# Binder wiki: the charged strand site of the THEM4 thioesterase

The most distinctive residue of this site is an arginine, set on a strand beside a greasy isoleucine and valine. A binder has to answer its positive charge and cover its oily neighbours at once. The target is acyl-coenzyme A thioesterase THEM4 from Thermodesulfobacteriota, an enzyme family that splits fatty acyl groups from coenzyme A. The binder is an 85-residue minibinder.

Target sequence: MKKEIQNPYSDNNCFFCGSENKKGLNLTCYWDEEKNEVSTEYLPAQHFVGQGDILHGGIQMGLIDELMGWTSYMLTKEMAVTTAIDIKFLRPTYICGKKISVTCRVISTEGPRVNMVATLSDNEGEKCTTATGTYHILPQNKYNDLIYNRSEIEGEHQAGK

Starting design: NPDGTFPEFEELVKEFEEAREAYKKDPSDKNLKKFKYKARDASQDAQMLKPLAPSEKAKEVYQKTEEEMEKIVEEAKKELERRRQ

The predicted pose of the binder on its target:
């Protein structure tokens, strides 16, 4: 069954899943170990409109990327970075007061690369957006160099996305 | 999946088949539009998944689906245009 993903990091300020980011989306994501699948539901905020009442494609891409990060981490327990996302906007995703759902699972691995597929569906289950993505697993020291290189910050290194 | 294609793709193909049958039963503009959109969904998904196919057989299915669905999209566009005249 699905279990809520607990973010173990002390600096949980991620724009999407960060519980402490007051300007973020504050997503709660769920892991299904039997399916190797991450899922979330999100109520689109009106201020994220692109055109008309359509949820901005960039927000949709961000939701998908967030789940891909968690899916890669939940399966491999290794930190990884996004290298590519291919996305198909099949039909508009409307901001209509109803939740949308996003799911993501791993479809293959090739050395340090994790390939995933994600689907965003409206409240009636209609598939609005589908994507594939490739994440590249990094050794812990390389990952730490990327995220802490700008400043000499002592402390726990990030895991997850 | 018998051909090695991904379940997400197979679901879109199933939705296309359902839209095709609905259009055959009732060739309204609404059903023709849905038939066209579901064909495009399957074509777009096949195009996206082809480089990640787990086998040559799956790759061939994605390629064939992309080609066949694009033909359907074009024929449906022509029929919708004819109906507007």
């Amino acid at each position: 069954m699905k279990k809520e993903i607990q973010n173990p990091y002390s600096d949980n300020n991620c724009f999407f899943c960060g519980s402490e980011n007051k300007k973020g989306l504050n997503l709660t994501c769920y892991w299904d170990e039997e399916k190797n699948e991450v899922s979330t539901e999100y109520l689109p905020a009106q201020h994220f409109v692109g055109q008309g009442d359509i949820l901005h494609g960039g927000i949709q891409m961000g939701l998908i990327d967030e789940l891909m990060g968690w899916t890669s981490y939940m399966l491999t327990k290794e930190m990884a970075v996004t290298t590519a996302i291919d996305i198909k906007f099949l039909r508009p995703t409307y901001i209509c007061g109803k939740k949308i759902s996003v799911t993501c699972r791993v479809i293959s691995t090739e050395g340090p690369r994790v390939n995933m597929v994600a689907t965003l569906s409206d409240n009636e289950g209609e598939k609005c957006t589908t994507a594939t993505g490739t994440y590249h697993i990094l050794p812990q020291n390389k990952y730490n160099d990327l995220i802490y290189n700008r400043s000499e910050i002592e402390g726990e290194h990030q895991a997850g996305k | 999946n018998p051909d090695g294609t991904f379940p997400e793709f197979e679901e879109l193909v199933k939705e296309f088949e359902e839209a095709r049958e609905a259009y055959k039963k009732d060739p309204s503009d609404k059903n023709l539009k849905k038939f066209k959109y579901k064909a495009r969904d399957a074509s777009q998904d096949a195009q996206m998944l082809k480089p990640l196919a787990p086998s040559e057989k799956a790759k061939e299915v994605y390629q064939k689906t992309e080609e066949e669905m694009e033909k359907i999209v074009e024929e449906a566009k022509k029929e919708l245009e004819r109906r507007r005249q």

The arginine is R105, and its neighbours are I107 and V117. Further positive charges come from K88, R91 and K127, with the acids D86 and E126 among them. In the starting design, E8 on helix 1 paired with R105, D41 on helix 2 paired with R91, and M48 on helix 2 covered the strand stretch T130 to T132. Structures and binding effects alike were computed, not measured; plausible as they are, they remain predictions.

## The face of helix 1 and the loop before it

The first variant carried the mutation L12F, on helix 1. By the score it was level with the running best, which stayed as it was. L12 had rested against the target's K127; F12 leaned on V117 instead. Around it, E8 lost its salt bridge with R105 and E15 its salt bridge with K127, while E11 gained one with R105. A likely reading is that the larger ring's new greasy contact was offset by the reshuffled charge pairs.

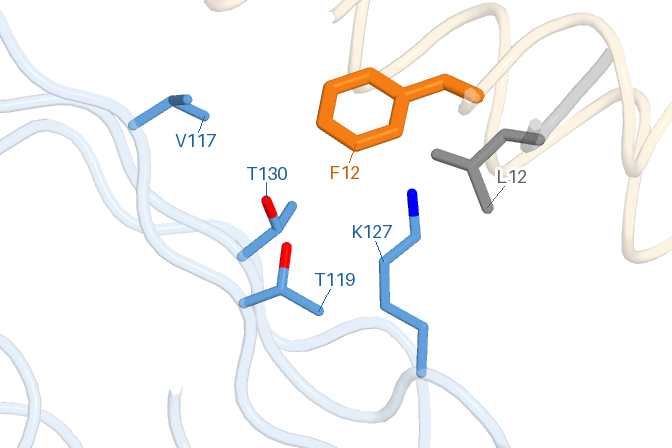
Close-up of L12F near the target's V117, T119, K127 and T130, with the old side chain gray, the new one orange and the target's residues blue. Here and below, any dashes link polar atoms that lie close in one sampled model; the text goes by what most predictions agree on, which may be fewer bonds.

The next variant carried F6Y, in the loop ahead of helix 1. It was superior by the score, and F6Y was carried forward. Both the old phenylalanine and the new tyrosine lay against I107 on the target, so the contacts do not explain the gain. Tyrosine keeps the aromatic ring and adds a polar hydroxyl, which may suit a site that mixes oily and charged residues.

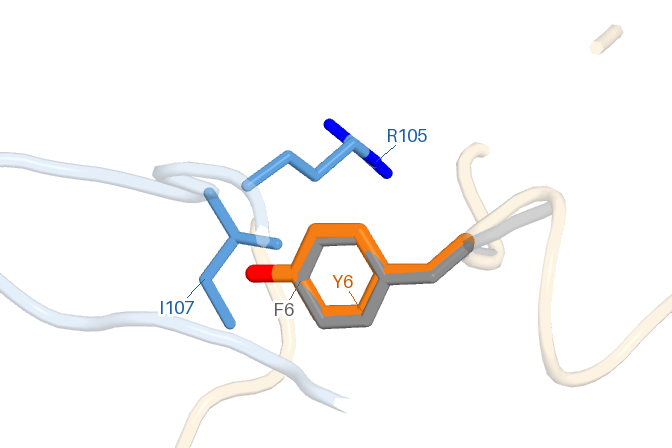
Close-up of F6Y near the target's R105 and I107.

## The middle of helix 2

D41M was tried next, on helix 2. The modelled interface deteriorated greatly, and the mutation was dropped. D41 had touched L90 and formed a salt bridge with R91, despite having the target's acidic E126 nearby. M41 could not be placed reliably in the model. The probable cause is that methionine, being uncharged, could not replace the pairing with R91.

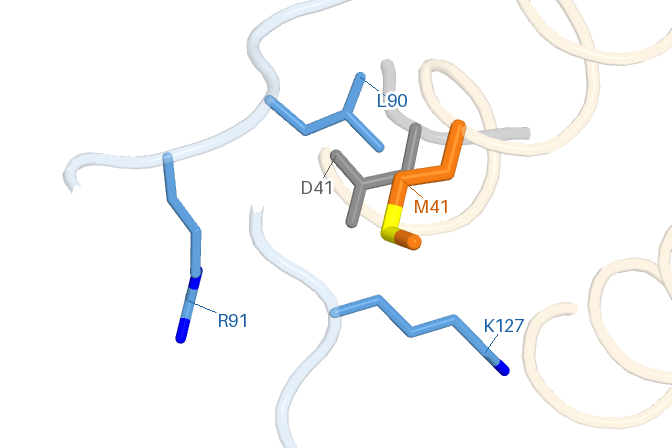
Close-up of D41M near the target's L90, R91 and K127.

The following variant carried M48L, further along helix 2. The modelled interaction became neither stronger nor weaker, so M48 was kept. Both side chains covered the same target residues: D86, K88, T130, A131 and T132. Leucine and methionine are similar in size and both hydrophobic, which presumably explains the even result.

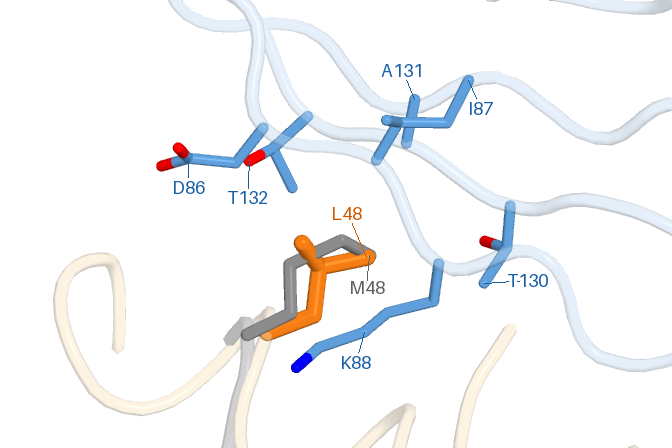
Close-up of M48L near the target's D86, I87, K88, T130, A131 and T132.

## The end of helix 2, the loop after it and the N-terminal tail

Another variant combined Q47E, on helix 2, with L52F, in the loop that follows. It was expected to be a stronger binder, and both mutations joined the running best. Q47 had hydrogen-bonded to K88; E47 made a salt bridge with that lysine, though it also sat near the acidic D86. At position 52, leucine and phenylalanine both covered I107, N115 and T132. Opposite charge at K88 and a larger hydrophobic surface in the loop may each have helped, but the pair was not separated.

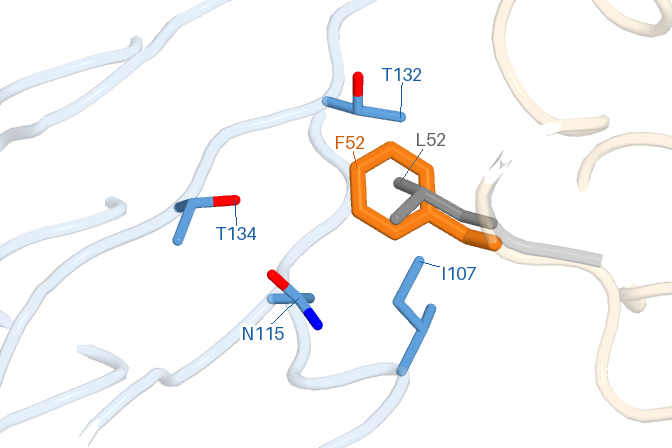
Close-up of L52F near the target's I107, N115, T132 and T134.

D3N then changed the loop near the binder's N-terminus. The score showed no real difference, and D3 remained. Neither the aspartate nor the asparagine held a lasting contact with the target. Losing a charge that far from the interface would be expected to matter little.

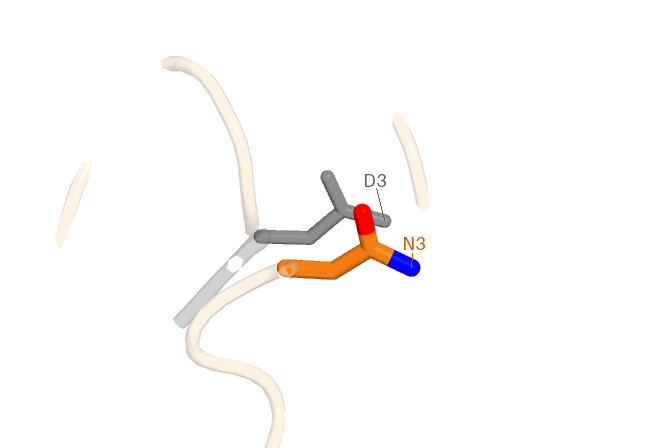
Close-up of D3N, with no target residue close enough to be drawn.

## Helix 1 between R105 and K127

L12F came back in the next variant, together with S55N in the loop after helix 2. This version was inferior by the score, and neither mutation was kept. F12 now reached L90, K127 and T130, a wider patch than L12 had covered at K127. Position 55 had no lasting target contact before or after. Elsewhere, E8 exchanged its salt bridge with R105 for a hydrogen bond to T130, E11 let go of K127, and M48 moved off D86. The lost charge pair at R105 may have outweighed the ring's broader contact, though the mutations were tested only together.

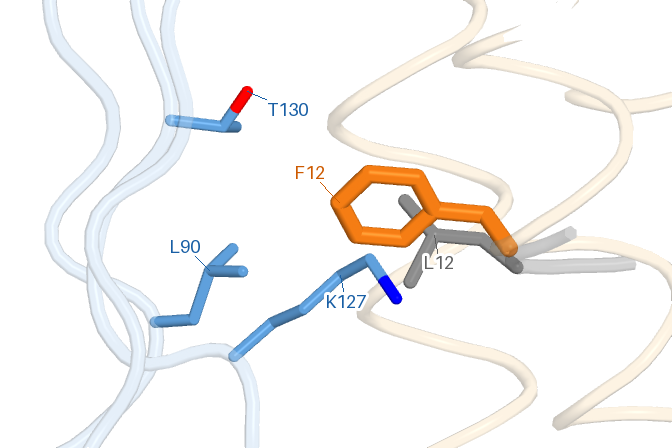
Close-up of L12F near the target's L90, K127 and T130.

E8R was the next mutation, at the start of helix 1. The modelled interaction got much weaker, and E8 was retained. E8 had paired with R105 while resting against V117. The model gave no dependable position for R8. Setting a positive side chain opposite a positive residue most likely replaced attraction with repulsion.

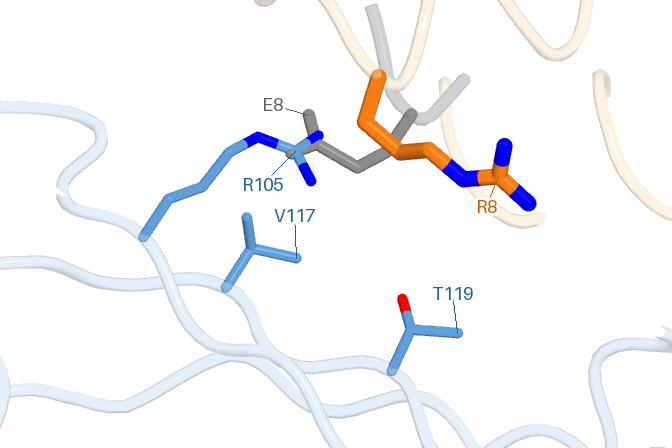
Close-up of E8R near the target's R105, V117 and T119.

## The L90 and R91 edge

The next variant joined D41K on helix 2 to F52L in the loop. It was predicted to be a far weaker binder, and the running best stood. D41 had held R91 and touched L90, while F52 had covered I107, N115 and T132; neither replacement settled into a reliable position. Lysine would face R91 with a matching charge, a plausible source of trouble, but the loop mutation may have contributed too.

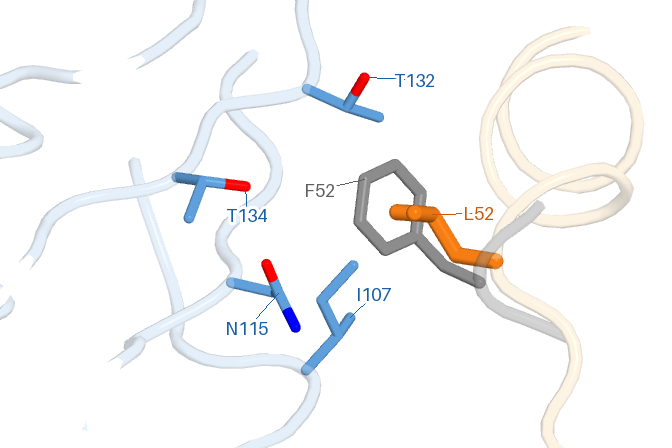
Close-up of F52L near the target's I107, N115, T132 and T134.

L12F was then paired with R40Y, on helix 2. The modelled interface deteriorated, and both mutations were set aside. F12 again spread over L90, K127 and T130, and Y40 gained a contact with L90 where R40 had made no lasting one. E8 once more gave up its salt bridge with R105 for a hydrogen bond to T130, while E11 switched its contact from K127 to a salt bridge with R105. M48 also left D86. As before, added aromatic contact may not have repaid the loss of E8's charge pair.

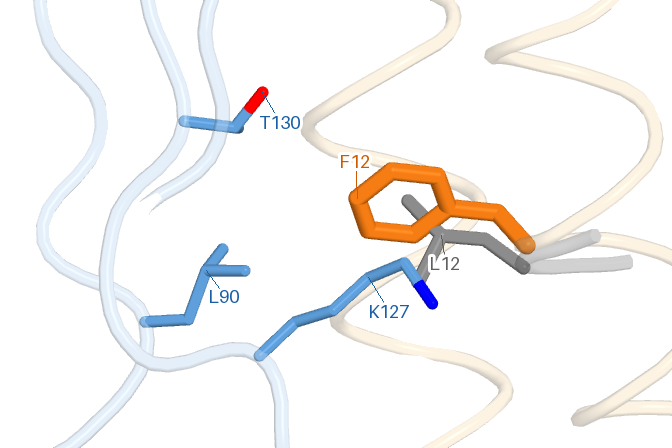
Close-up of L12F near the target's L90, K127 and T130.

A further variant put L12F with D45S, on helix 2. By the score it was far superior, and both mutations entered the running best. F12 took up the same patch, L90, K127 and T130. D45 had only grazed T130, and S45 made no lasting contact. M48 moved off D86, but this time E8 kept its salt bridge with R105. Removing an unpaired acid near the ring may have helped F12 settle, though D45S was never tested alone and the contacts do not account for so large a gain.

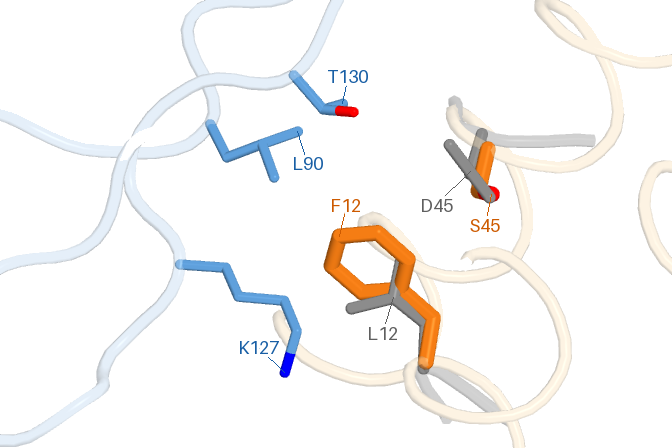
Close-up of L12F and D45S near the target's L90, K127 and T130.

## K88 and the strand from T130 to T132

M48F was tested next on helix 2. It was expected to be a weaker binder, and M48 stayed. The methionine had covered K88, T130, A131 and T132; the phenylalanine held all of these and added D86. Meanwhile the binder's Q44 lost its contact with L90. The ring is bulkier and more rigid than methionine, so it may have fitted less comfortably despite its broad contact.

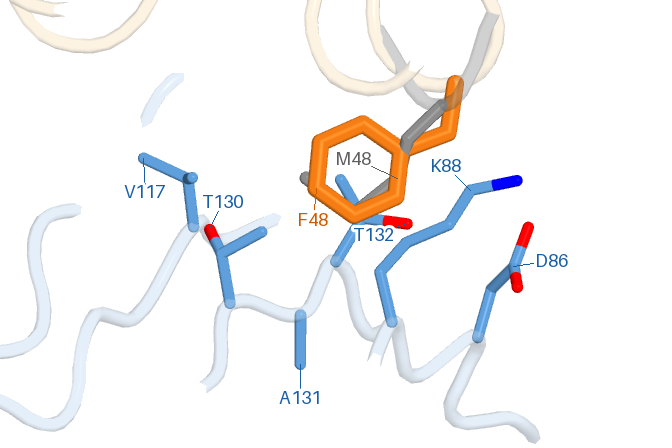
Close-up of M48F near the target's D86, K88, V117, T130, A131 and T132.

The next variant carried E47R on helix 2 and F52L in the loop. The modelled interface became much worse, and the running best was unchanged. E47 had formed a salt bridge with K88; R47 found no lasting partner. L52 still covered I107, N115 and T132, just as F52 had. The clearest suspect is the positive charge brought towards K88, although the smaller loop side chain cannot be excluded.

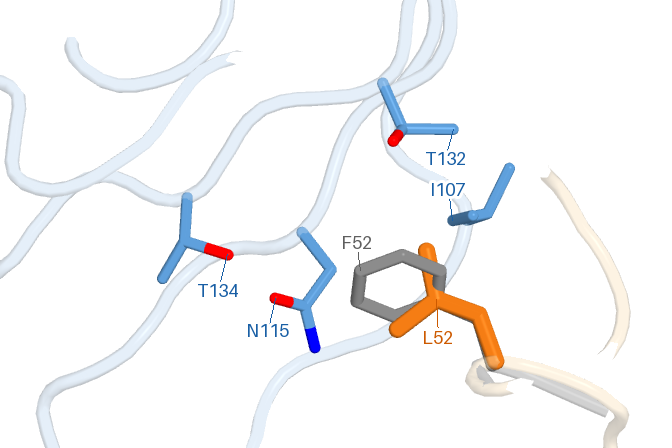
Close-up of F52L near the target's I107, N115, T132 and T134.

E11K on helix 1 and M48E on helix 2 were then tried together. The score placed this variant far below the running best, and neither was adopted. E11 had both touched K127 and formed a salt bridge with it; K11 kept only the touch. E48 still covered K88, T130, A131 and T132, and its side chain hydrogen-bonded to T130 and to the backbone of A131 and T132, but it lay near the acidic D86. Unfavourable charge at both positions could explain the drop, in shares that remain unknown.

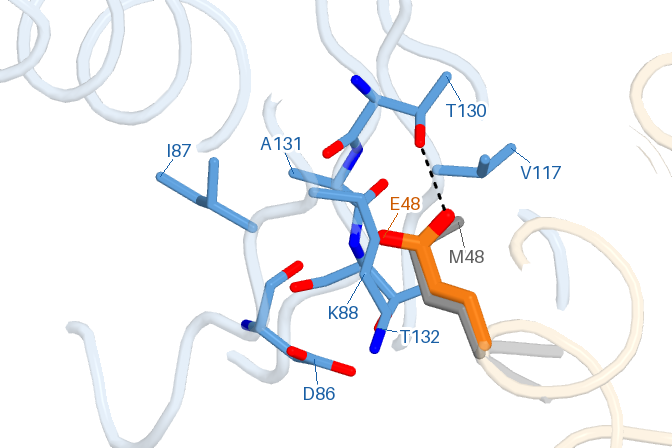
Close-up of M48E near the target's D86, I87, K88, V117, T130, A131 and T132.

## From R105 across to R91

The next variant combined P7L, at the start of helix 1, with D41E on helix 2. The modelled interaction weakened greatly, and both mutations were dropped. P7 had rested against R105, which L7 hardly met. E41 still touched L90 and sat near E126, but no longer paired with R91, and F12 lost T130. The missing charge pair is a reasonable suspect, with position 7 possibly adding to the loss.

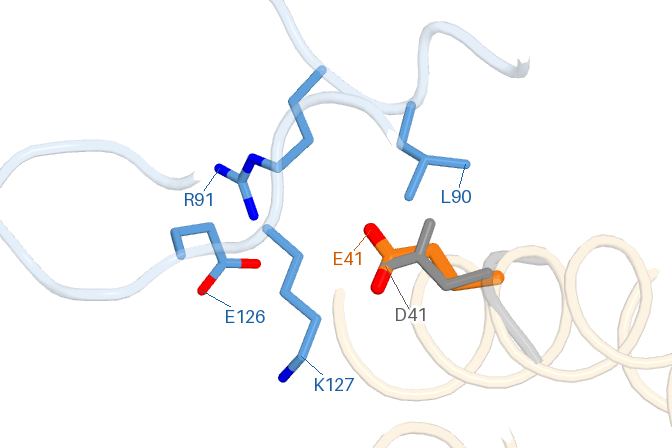
Close-up of D41E near the target's L90, R91, E126 and K127.

F12E on helix 1 and M48R on helix 2 made up another variant. It was much inferior by the score, and F12 and M48 were kept. F12 had covered L90, K127 and T130, and M48 had covered K88, T130, A131 and T132. Neither new side chain had a trustworthy position. Swapping two hydrophobic residues for charged ones probably cost the greasy contact, but the model cannot say which swap mattered more.

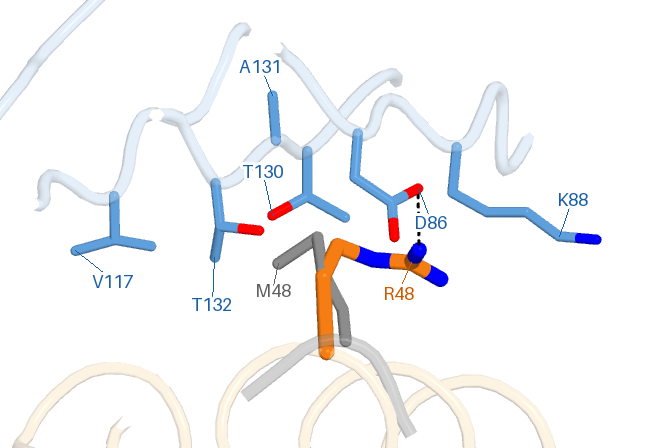
Close-up of M48R near the target's D86, K88, V117, T130, A131 and T132.

P7S was then tested by itself. The modelled interface deteriorated, and P7 remained. The proline had lain against R105; the serine hydrogen-bonded to it, and E11 gained a salt bridge with the same arginine. Those new contacts look favourable and do not explain the loss, though serine does offer less hydrophobic surface than proline.

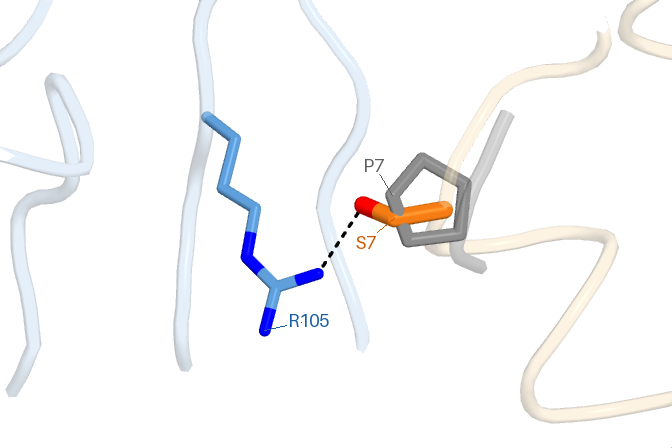
Close-up of P7S near the target's R105.

P7W and D41E came together in the next variant. It was expected to bind more weakly, and neither mutation was carried forward. W7 made only a marginal contact with R105, although E8 now also rested against that residue. E41 kept L90 but lost the salt bridge with R91. F12 let go of T130, and Q44 let go of K88. The loss of D41's charge pair may again have contributed, but the bulky W7 was present as well.

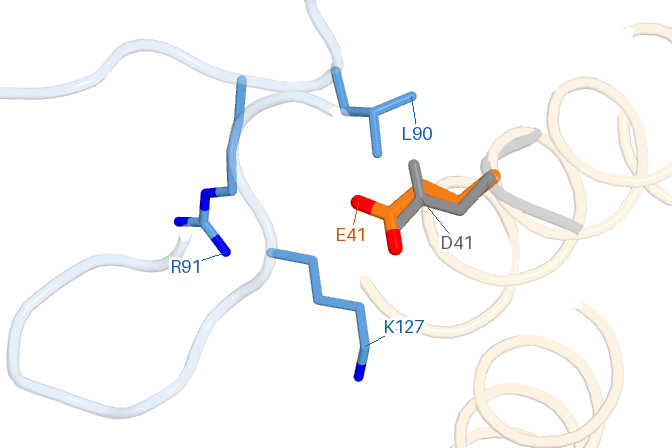
Close-up of D41E near the target's L90, R91 and K127.

## The best design

The overall best was the variant that added L12F and D45S to F6Y, Q47E and L52F. It was far superior to the starting design by the score, and its interface was modelled with confidence.

Final design: NPDGTYPEFEEFVKEFEEAREAYKKDPSDKNLKKFKYKARDASQSAEMLKPFAPSEKAKEVYQKTEEEMEKIVEEAKKELERRRQ

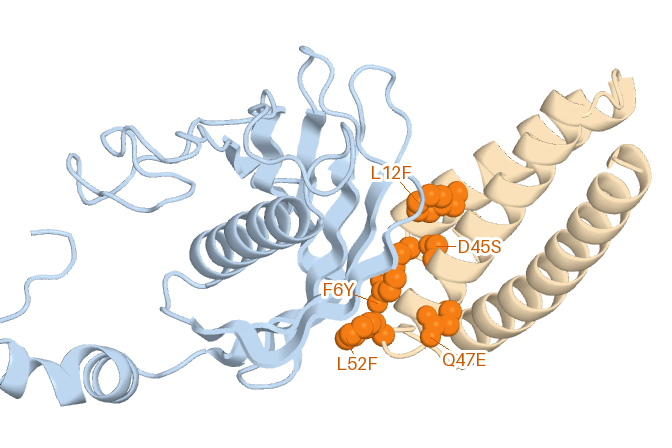
The whole final complex, with the target pale blue, the binder pale orange and the side chains that differ from the start shown as orange spheres.

## What this target wants from a binder

The predictions favor acids facing the target's basic residues. E8 answers R105, D41 answers R91, E47 answers K88, and E11 and E15 answer K127. Evidence is firmest at positions 8 and 41, where E8R and D41M each failed badly alone. At 41 even glutamate did poorly, though only alongside changes at position 7. The evidence for acids at 47 and 11 comes from paired mutations.

Between the charges, the predictions favor hydrophobic cover. Position 48 suits a flexible, medium-sized side chain: methionine and leucine scored alike, phenylalanine did worse, and charged residues failed in combination. Position 6 favors tyrosine over phenylalanine against I107. Phenylalanine at 52 is supported only by paired changes, and proline at 7 did better than serine.

Position 12 depends on its surroundings. Phenylalanine made no difference in the starting design, did worse beside S55N or R40Y, and did very well beside D45S. The predictions therefore favor F12 and S45 as a pair, not either one as a proven gain.

What to avoid, on this evidence, is a positive side chain facing R105, and probably one facing K88, R91 or K127. Extra contact is not a reliable guide either: several variants touched more of the target at the mutated position and were still predicted to bind less well.